# Nanobody substitutions against archaeal elongation factor 1-beta

Target, elongation factor 1-beta from Archaea: MATVGVIIQVVPGSPDADFDKISEECSKLIKAFAETERVDVKLEPMAFGLKAIKLLFLMEEEKGDLEPLEEQLKKVEGVQNAETIDVRRTIG

Starting nanobody, numbered sequentially: DVQLQASGGGSVQAGGSLRLSCVASQNIDDFYALGWYRQVPGSQRERVALIFGDLLVYAGSVEGRFTISRDNAKNSIYLQMNNLKPEDSAVYYCRATDDGGYWGQGTQVTVSS

Backbone model:
């Protein structure tokens, strides 16, 4: 019943990173953890040629703590950081 | 095409133990996640335990009582269920996830008072 919208920001370590491959890998991990079929991906410019990858998805609130997901996203090749930047209840 | 075969269900009295097994048709190292889920009729499938990369994740209702594990040499994942309660009665399914998700056939667990 309680569904949350989640935004995770993934920061690659290099401007030369394969952003499409990183986005695909991160999306697979999110789908496996959150058990969602849809992850929306948005690339946003940062500084010095870097881009942030924003991953947007819905998850049931009862699946709880996002720290295990963040830990595995940080281990994806080419990822420097992964951090949850927004969690909002979408349906009351 | 990945096939998963779950087994080990049965009937036990409350306080008892069961061990579920799930054998995969291919190398389980290929998956991002390996898990056990359960379903009571009329409800959605509930995640019970997950091997997520090198981390183990449990539902709060089973933490401390259930243990998920894997044996890569046997392409198998296991769920050791201790101190079983009537509310643990359900059909249990294993799942493996890479690009898509693959489900095993269910195995019934019934815990009587």
């Amino acid at each position: 019943m309680a569904t949350v919208g989640v935004i995770i920001q993934v920061v690659p370590g290099s401007p030369d990173a394969d952003f499409d491959k990183i986005s695909e890998e991160c999306s697979k991990l999110i789908k496996a953890f959150a058990e969602t079929e849809r992850v929306d991906v948005k690339l946003e410019p940062m500084a010095f040629g870097l881009k942030a990858i924003k991953l947007l998805f819905l998850m049931e609130e009862e699946k709880g703590d996002l720290e295990p997901l963040e830990e595995q996203l940080k281990k994806v090749e080419g990822v420097q950081n992964a951090e949850t930047i927004d969690v909002r209840r979408t349906i009351g | 095409d990945v096939q998963l075969q779950a087994s080990g269900g049965g009937s036990v009295q409350a306080g008892g133990s069961l061990r579920l097994s799930c054998v995969a048709s291919q190398n389980i190292d290929d998956f991002y996640a390996l898990g056990w889920y359960r379903q009571v009729p009329g409800s959605q499938r509930e995640r019970v335990a997950l091997i997520f990369g090198d981390l183990l994740v449990y539902a709060g209702s089973v933490e401390g009582r259930f243990t998920i594990s894997r044996d890569n040499a046997k392409n198998s994942i296991y769920l050791q269920m201790n101190n079983l309660k009537p509310e643990d009665s359900a059909v249990y399914y294993c799942r493996a996830t890479d690009d898509g998700g693959y489900w095993g056939q269910g195995t019934q667990v019934t815990v009587s008072s």

All structures and effects of sequence changes here are computed predictions, not measurements.

## Trial 1

With F52W + L55I, the binder is predicted to bind less strongly. Both positions are in CDR2: F52 rests against the target's L29, F33, P68, L69 and Q72, while L55 lies along its P68, E71 and Q72. Tryptophan may be too large for that mostly hydrophobic patch, but the variant has no reliable placement to inspect. The starting sequence stays.

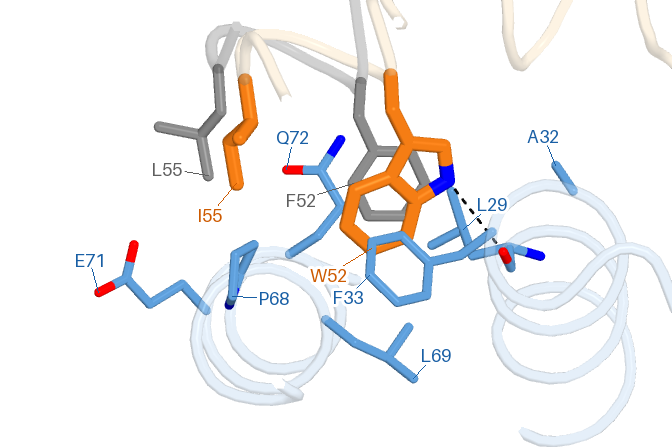
F52W + L55I, with old side chains gray, new ones orange and target residues, including L29, F33, P68 and Q72, blue. These views use one predicted model apiece and draw its polar contacts as dashes; the discussion ignores those that don't recur across predictions.

## Trial 2

For D54F + D98S, the predicted effect on binding is unfavorable. D54 in CDR2 hydrogen-bonds to the target's Q72 and forms a salt bridge with its K75, and a phenylalanine side chain can do neither. D98 in CDR3 has no lasting contact to lose. That makes D54F the likelier cause, although the model cannot dock this variant with confidence.

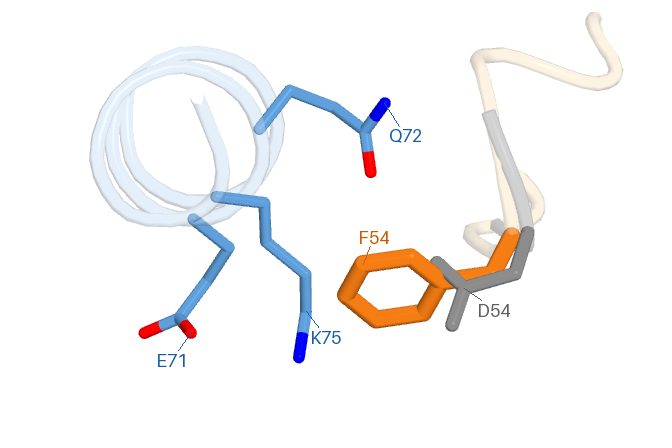
D54F beside the target's E71, Q72 and K75.

## Trial 3

The T97V + G100D variant is expected to bind about as tightly as the best design so far. In CDR3, valine touches the target's A32 just as the similarly shaped threonine does, and position 100 stays clear of the target with either residue. Framework R47 adds a hydrogen bond to the backbone of the target's K63, without apparent benefit. Neither substitution is kept.

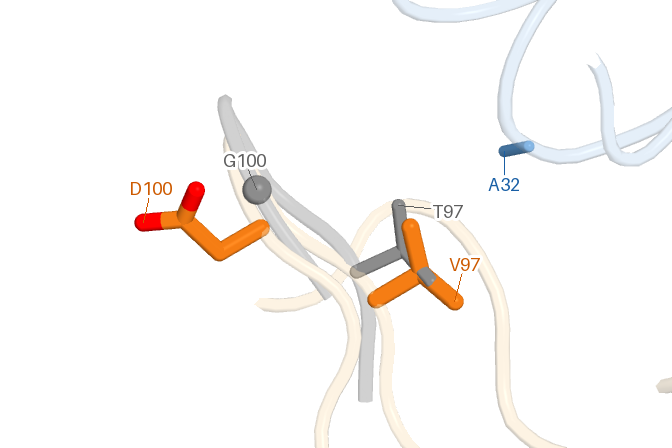
T97V + G100D, shown with the target's A32.

## Trial 4

Swap in F52K + V57A and the prediction is a weaker binder. Lysine would bring a charge to the hydrophobic patch around the target's L29, F33 and L69. Alanine shortens the CDR2 side chain that meets the target's P68. Either could be costly, and with no dependable bound structure I can't separate them.

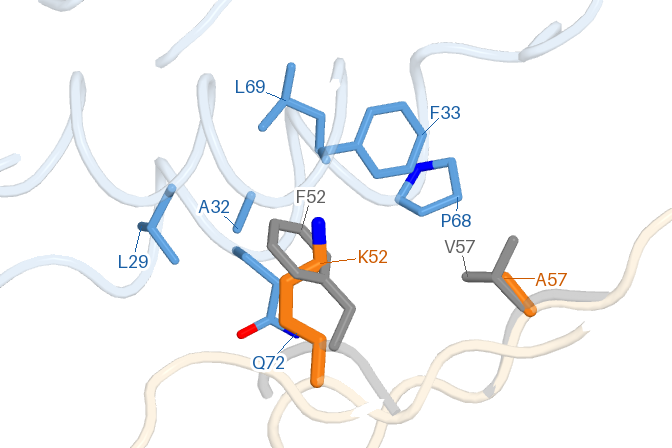
F52K + V57A overlaid on the earlier design's pose, near the target's L29, F33, P68 and L69.

## Trial 5

Given F52M + D99E, the binder is expected to hold the target less strongly. The chemistry looks mild: methionine keeps position 52 hydrophobic, and glutamate keeps the negative charge in CDR3, where D99 touches the target's K28. Both are more flexible than the residues they replace, which might matter, but the variant's position is too uncertain to explain the result.

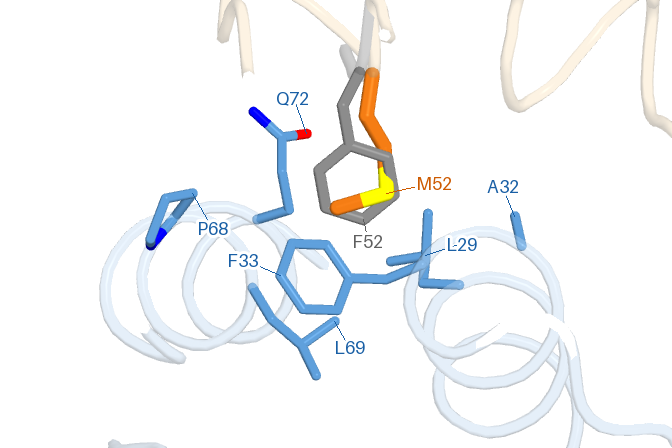
F52M among the target's L29, F33, P68, L69 and Q72.

## Trial 6

Looking at Y32F + F52W, the computed verdict is unfavorable. Y32 in CDR1 lies against the target's E25, K28 and L29 and hydrogen-bonds to E25. Phenylalanine keeps the ring but lacks the hydroxyl. No convincing complex emerges, as in the other trial with W52, so I suspect the tryptophan more than the missing hydroxyl.

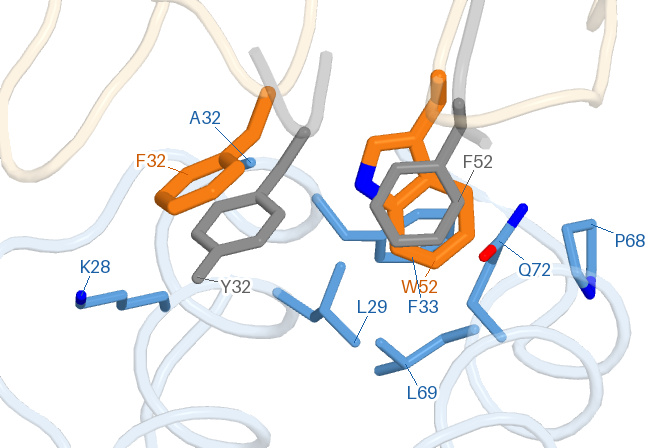
Y32F + F52W with the target's K28, L29, F33 and L69.

## Trial 7

The Y32W + F52L variant is predicted to bind less tightly than the best design so far. It puts a larger ring where the binder meets the target's E25, K28 and L29, and a smaller side chain over the target's F33 and L69. The model finds no trustworthy arrangement. This counts against the pair, but says little about either substitution individually.

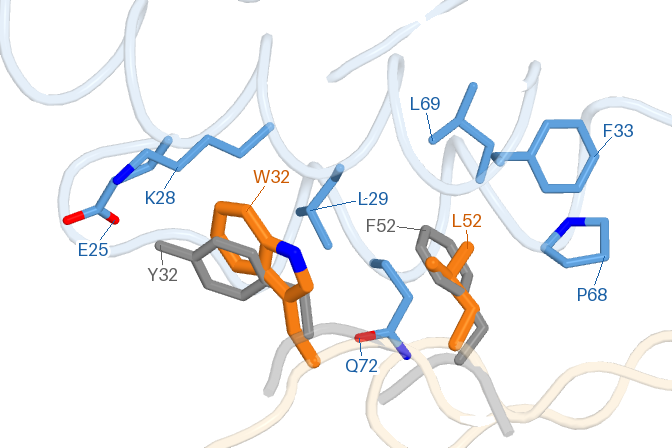
Y32W + F52L near the target's E25, K28, L29 and F33.

## Trial 8

Put in G53L + T97I and predicted binding stays about the same. G53 in CDR2 only grazes the target's Q72, whereas leucine reaches both Q72 and L29. I97 keeps the contact with the target's A32 and extends to E35, and the binder's R47 now leans on the target's K63. Covering more surface doesn't automatically help, and the starting sequence remains the best design so far.

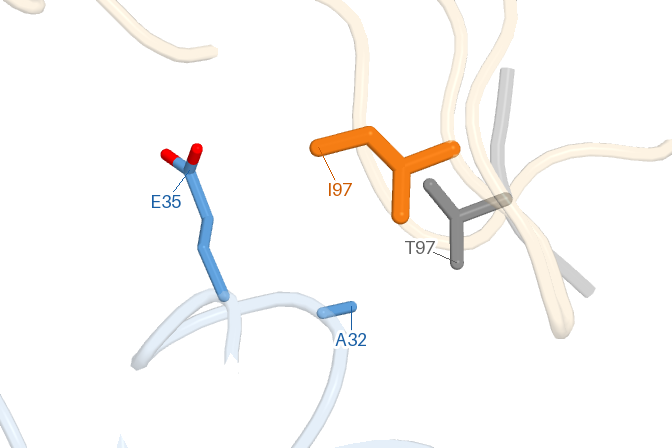
T97I next to the target's A32 and E35.

## Trial 9

With D30S + Y32I, the binder is predicted to bind more strongly. Position 30 in CDR1 makes no persistent contact before or after. Isoleucine at 32 gives up tyrosine's contacts with the target's E25 and L29, including the hydrogen bond, and settles against its K28 and A32.

A compact hydrophobic side chain may fit this helix face better than a large ring, though removing the charge at 30 could also contribute. Both substitutions are carried forward.

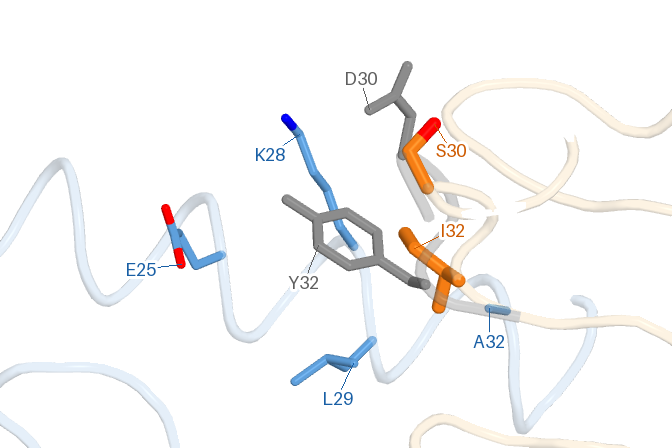
D30S + Y32I with the target's E25, K28, L29 and A32.

## Trial 10

For F52L + L55K, the predicted effect on binding is strongly favorable. L52 keeps phenylalanine's contacts with the target's L29, F33, L69 and Q72, dropping only P68. K55 lies along the target's P68 and E71 and also reaches Q72. Its charge may suit the acidic E71, although no salt bridge appears.

Elsewhere, the binder's V57 gains contact with the target's F33, its I32 and T97 ease away from the target's A32, and its R95 loses a salt bridge to E35. One reading is that leucine lets CDR2 seat better. F52L fared poorly alongside W32 in trial 7, so its partners seem to matter. This pair is kept.

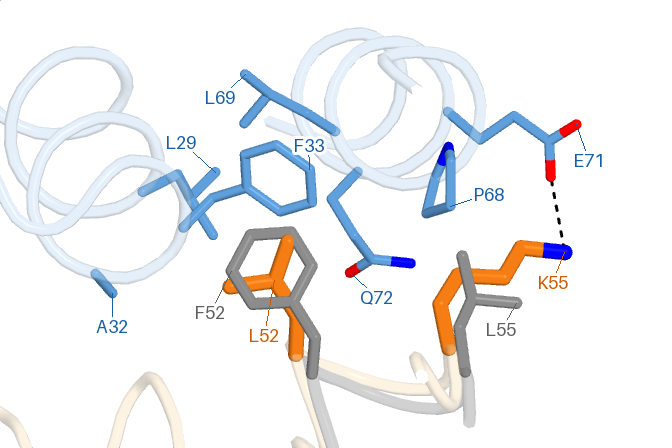
F52L + L55K against the target's L29, F33, P68, L69, E71 and Q72.

## Trial 11

The L52F + T97N variant is expected to bind far less tightly than the best design so far. The restored ring touches more of the target, adding A32 and P68, while N97 loses threonine's faint contact with A32. However, the binder's D54 loses both its hydrogen bond to the target's Q72 and its salt bridge with K75. The binder's I32 also shifts from the target's K28 to Q72, and R47 picks up K63.

The ring plausibly pushes the binder out of register, though T97N may share the blame. L52 and T97 stay.

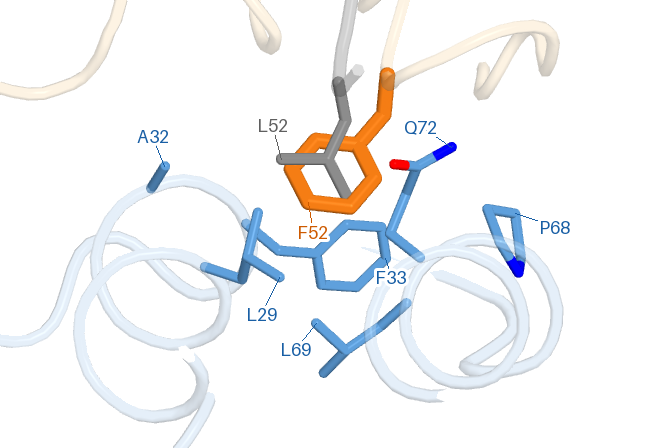
L52F among the target's L29, A32, F33, P68, L69 and Q72.

## Trial 12

Swap in A33V + D54F and the model predicts a much weaker binder, with no reliable docking. The binder's A33 in CDR1 just brushes the target's A32, and valine may crowd that spot. F54 again removes the carboxylate that engages the target's Q72 and K75. Two setbacks with different partners suggest that D54 is worth keeping.

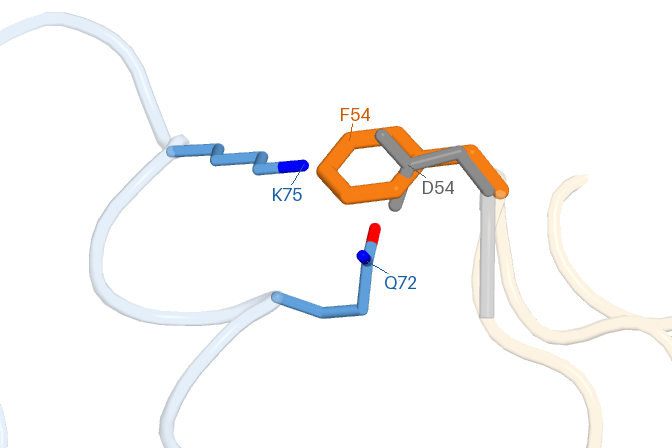
D54F overlaid on the earlier design's pose, beside the target's Q72 and K75.

## Trial 13

Given I32V + L52I, the binder is expected to bind about as strongly as before. V32 keeps the target's K28 but loses L29, which I32 touches in the best design so far. I52 keeps the target's L29 and F33 but loses L69 and Q72. Perhaps in compensation, the binder's L50 meets the target's F33 and its T97 meets A32. Similar branched aliphatic residues seem tolerated at both positions, but the pair is not adopted.

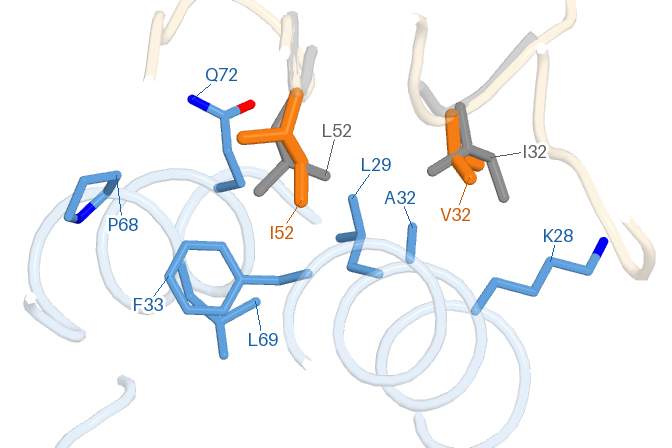
I32V + L52I with the target's K28, L29, F33, L69 and Q72.

## Trial 14

Looking at K55Q + G100N, the computed verdict is favorable. Glutamine covers the same target residues as lysine, P68, E71 and Q72, so a positive charge seems unnecessary here. N100 makes no stable contact, like the glycine before it.

The differences lie elsewhere. The binder's D54 now hydrogen-bonds to the target's Q72 through its backbone instead of its side chain, L50 touches the target's F33, and R47 bonds to the backbone of K63. Glutamine may sit more comfortably near the target's K75, or asparagine may shape CDR3 differently. Both are carried forward.

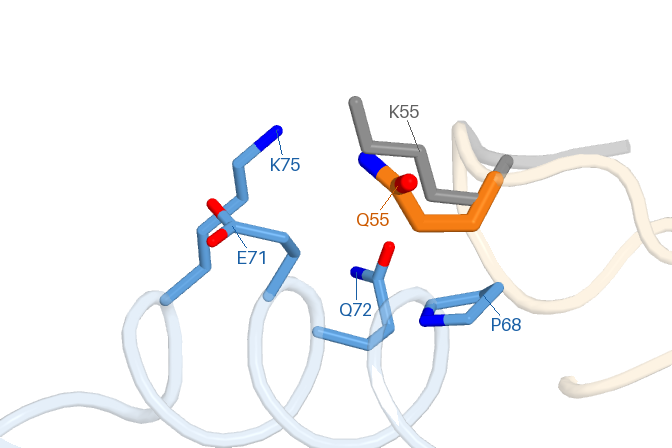
K55Q alongside the target's P68, E71, Q72 and K75.

## Trial 15

The I32T + Q55Y variant is predicted to bind much less tightly than the best design so far. T32 keeps the target's L29 but trades K28 for A32, bringing a hydroxyl to a largely nonpolar spot. Y55 touches the same P68, E71 and Q72 as glutamine, while the binder's D54 loses its close packing with the target's K75. Added polarity at 32 or bulk at 55 could be responsible, though these modest contact changes don't fully explain so large a drop.

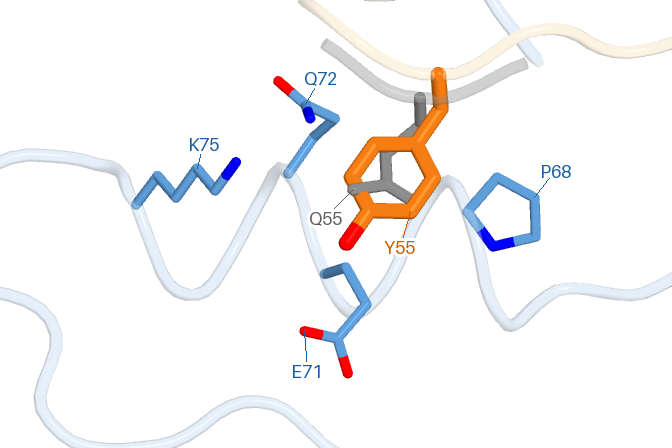
Q55Y near the target's P68, E71, Q72 and K75.

## Trial 16

Put in A33L + D99W and the binder is expected to end up far weaker. In the best design so far, D99 forms a salt bridge with the target's K28, which tryptophan cannot make. Leucine at the binder's position 33 adds bulk where alanine already skims the target's A32. The model can't place the variant securely, so both explanations remain open.

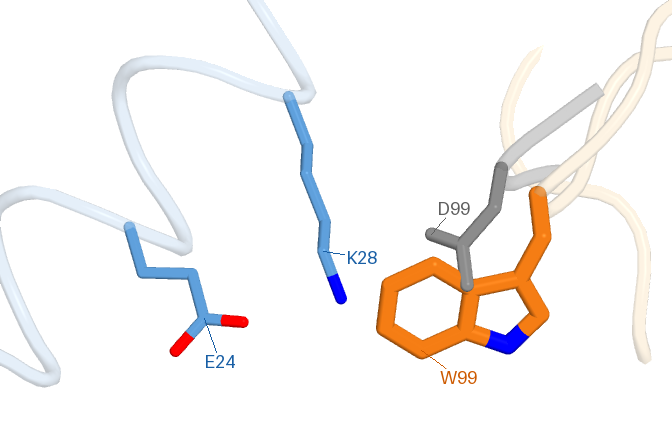
D99W overlaid on the earlier design's pose, with the target's E24 and K28.

## Trial 17

With L52F + R95E, the binder is predicted to bind far less strongly, and no credible complex forms. R95 in CDR3 only lightly touches the target's E35, but glutamate there would bring two negative charges together. The ring also returns to position 52, over the target's L29 and F33. Together with trial 11, this points toward keeping leucine, although neither trial tests that change alone.

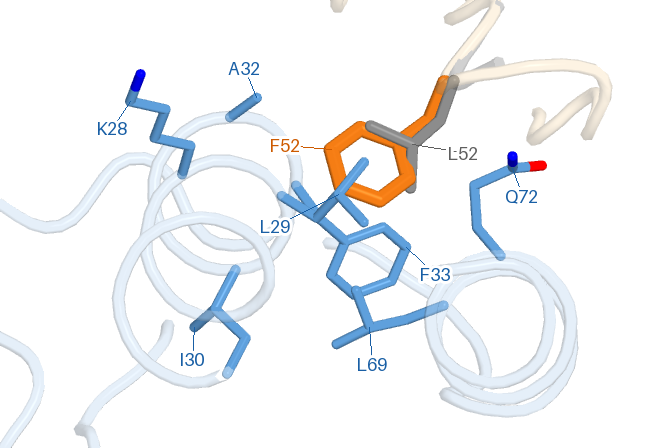
L52F overlaid on the earlier design's pose, among the target's L29, A32, F33, L69 and Q72.

## Trial 18

For L50I + D99L, the predicted effect on binding is strongly unfavorable. L50 in CDR2 rests on the target's F33, and isoleucine, which branches closer to the backbone, loses that contact. L99 still touches the target's K28 but cannot form aspartate's salt bridge. Either loss could matter, and neither substitution is kept.

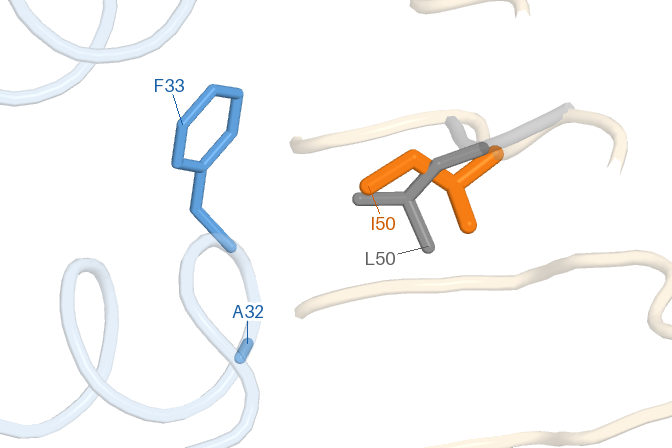
L50I near the target's A32 and F33.

## What this target wants from a binder

The best design overall comes from trial 14 and carries D30S + Y32I + F52L + L55Q + G100N. Its interface is modelled with confidence, and it is predicted to bind far better than the starting nanobody.

Final sequence: DVQLQASGGGSVQAGGSLRLSCVASQNIDSFIALGWYRQVPGSQRERVALILGDQLVYAGSVEGRFTISRDNAKNSIYLQMNNLKPEDSAVYYCRATDDNGYWGQGTQVTVSS

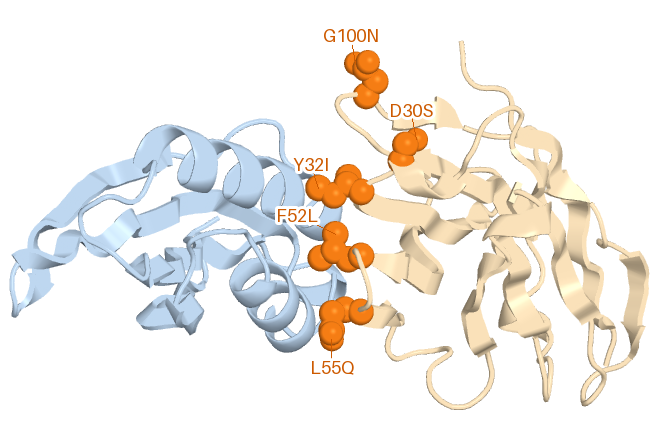
The whole final complex, with the target pale blue, the binder pale orange and side chains that differ from the start as orange spheres.

The predictions favor medium-sized aliphatic side chains against the target's helices. The binder's L52 covers the target's L29, F33, L69 and Q72, with L50 and V57 joining it at F33, and the binder's I32 lies against the target's K28 and L29. Valine at 32 and isoleucine at 52 are tolerated together. Along the target's P68, E71 and Q72, the favored designs use a long, polar side chain at 55, with glutamine in the best one.

Around that core, the predictions favor keeping the charge pairs: binder D54 with target K75, and binder D99 with target K28. Framework Y37 and R47 engage the target's loop residue E35, and R47 also bonds to the backbone of its F33 and K63, though neither position was varied. The binder's S30 and N100 make no steady contact, so their contribution is unclear.

The predictions disfavor aromatic rings at binder positions 52, 54 and 55, tryptophan or threonine at 32, anything larger than alanine at 33, isoleucine at 50, glutamate at 95, and replacing D99. Every substitution came in a pair, so these individual preferences are inferences. Overall, the favored designs combine a snug aliphatic fit with intact salt bridges, and extra contacts alone bring no assured gain.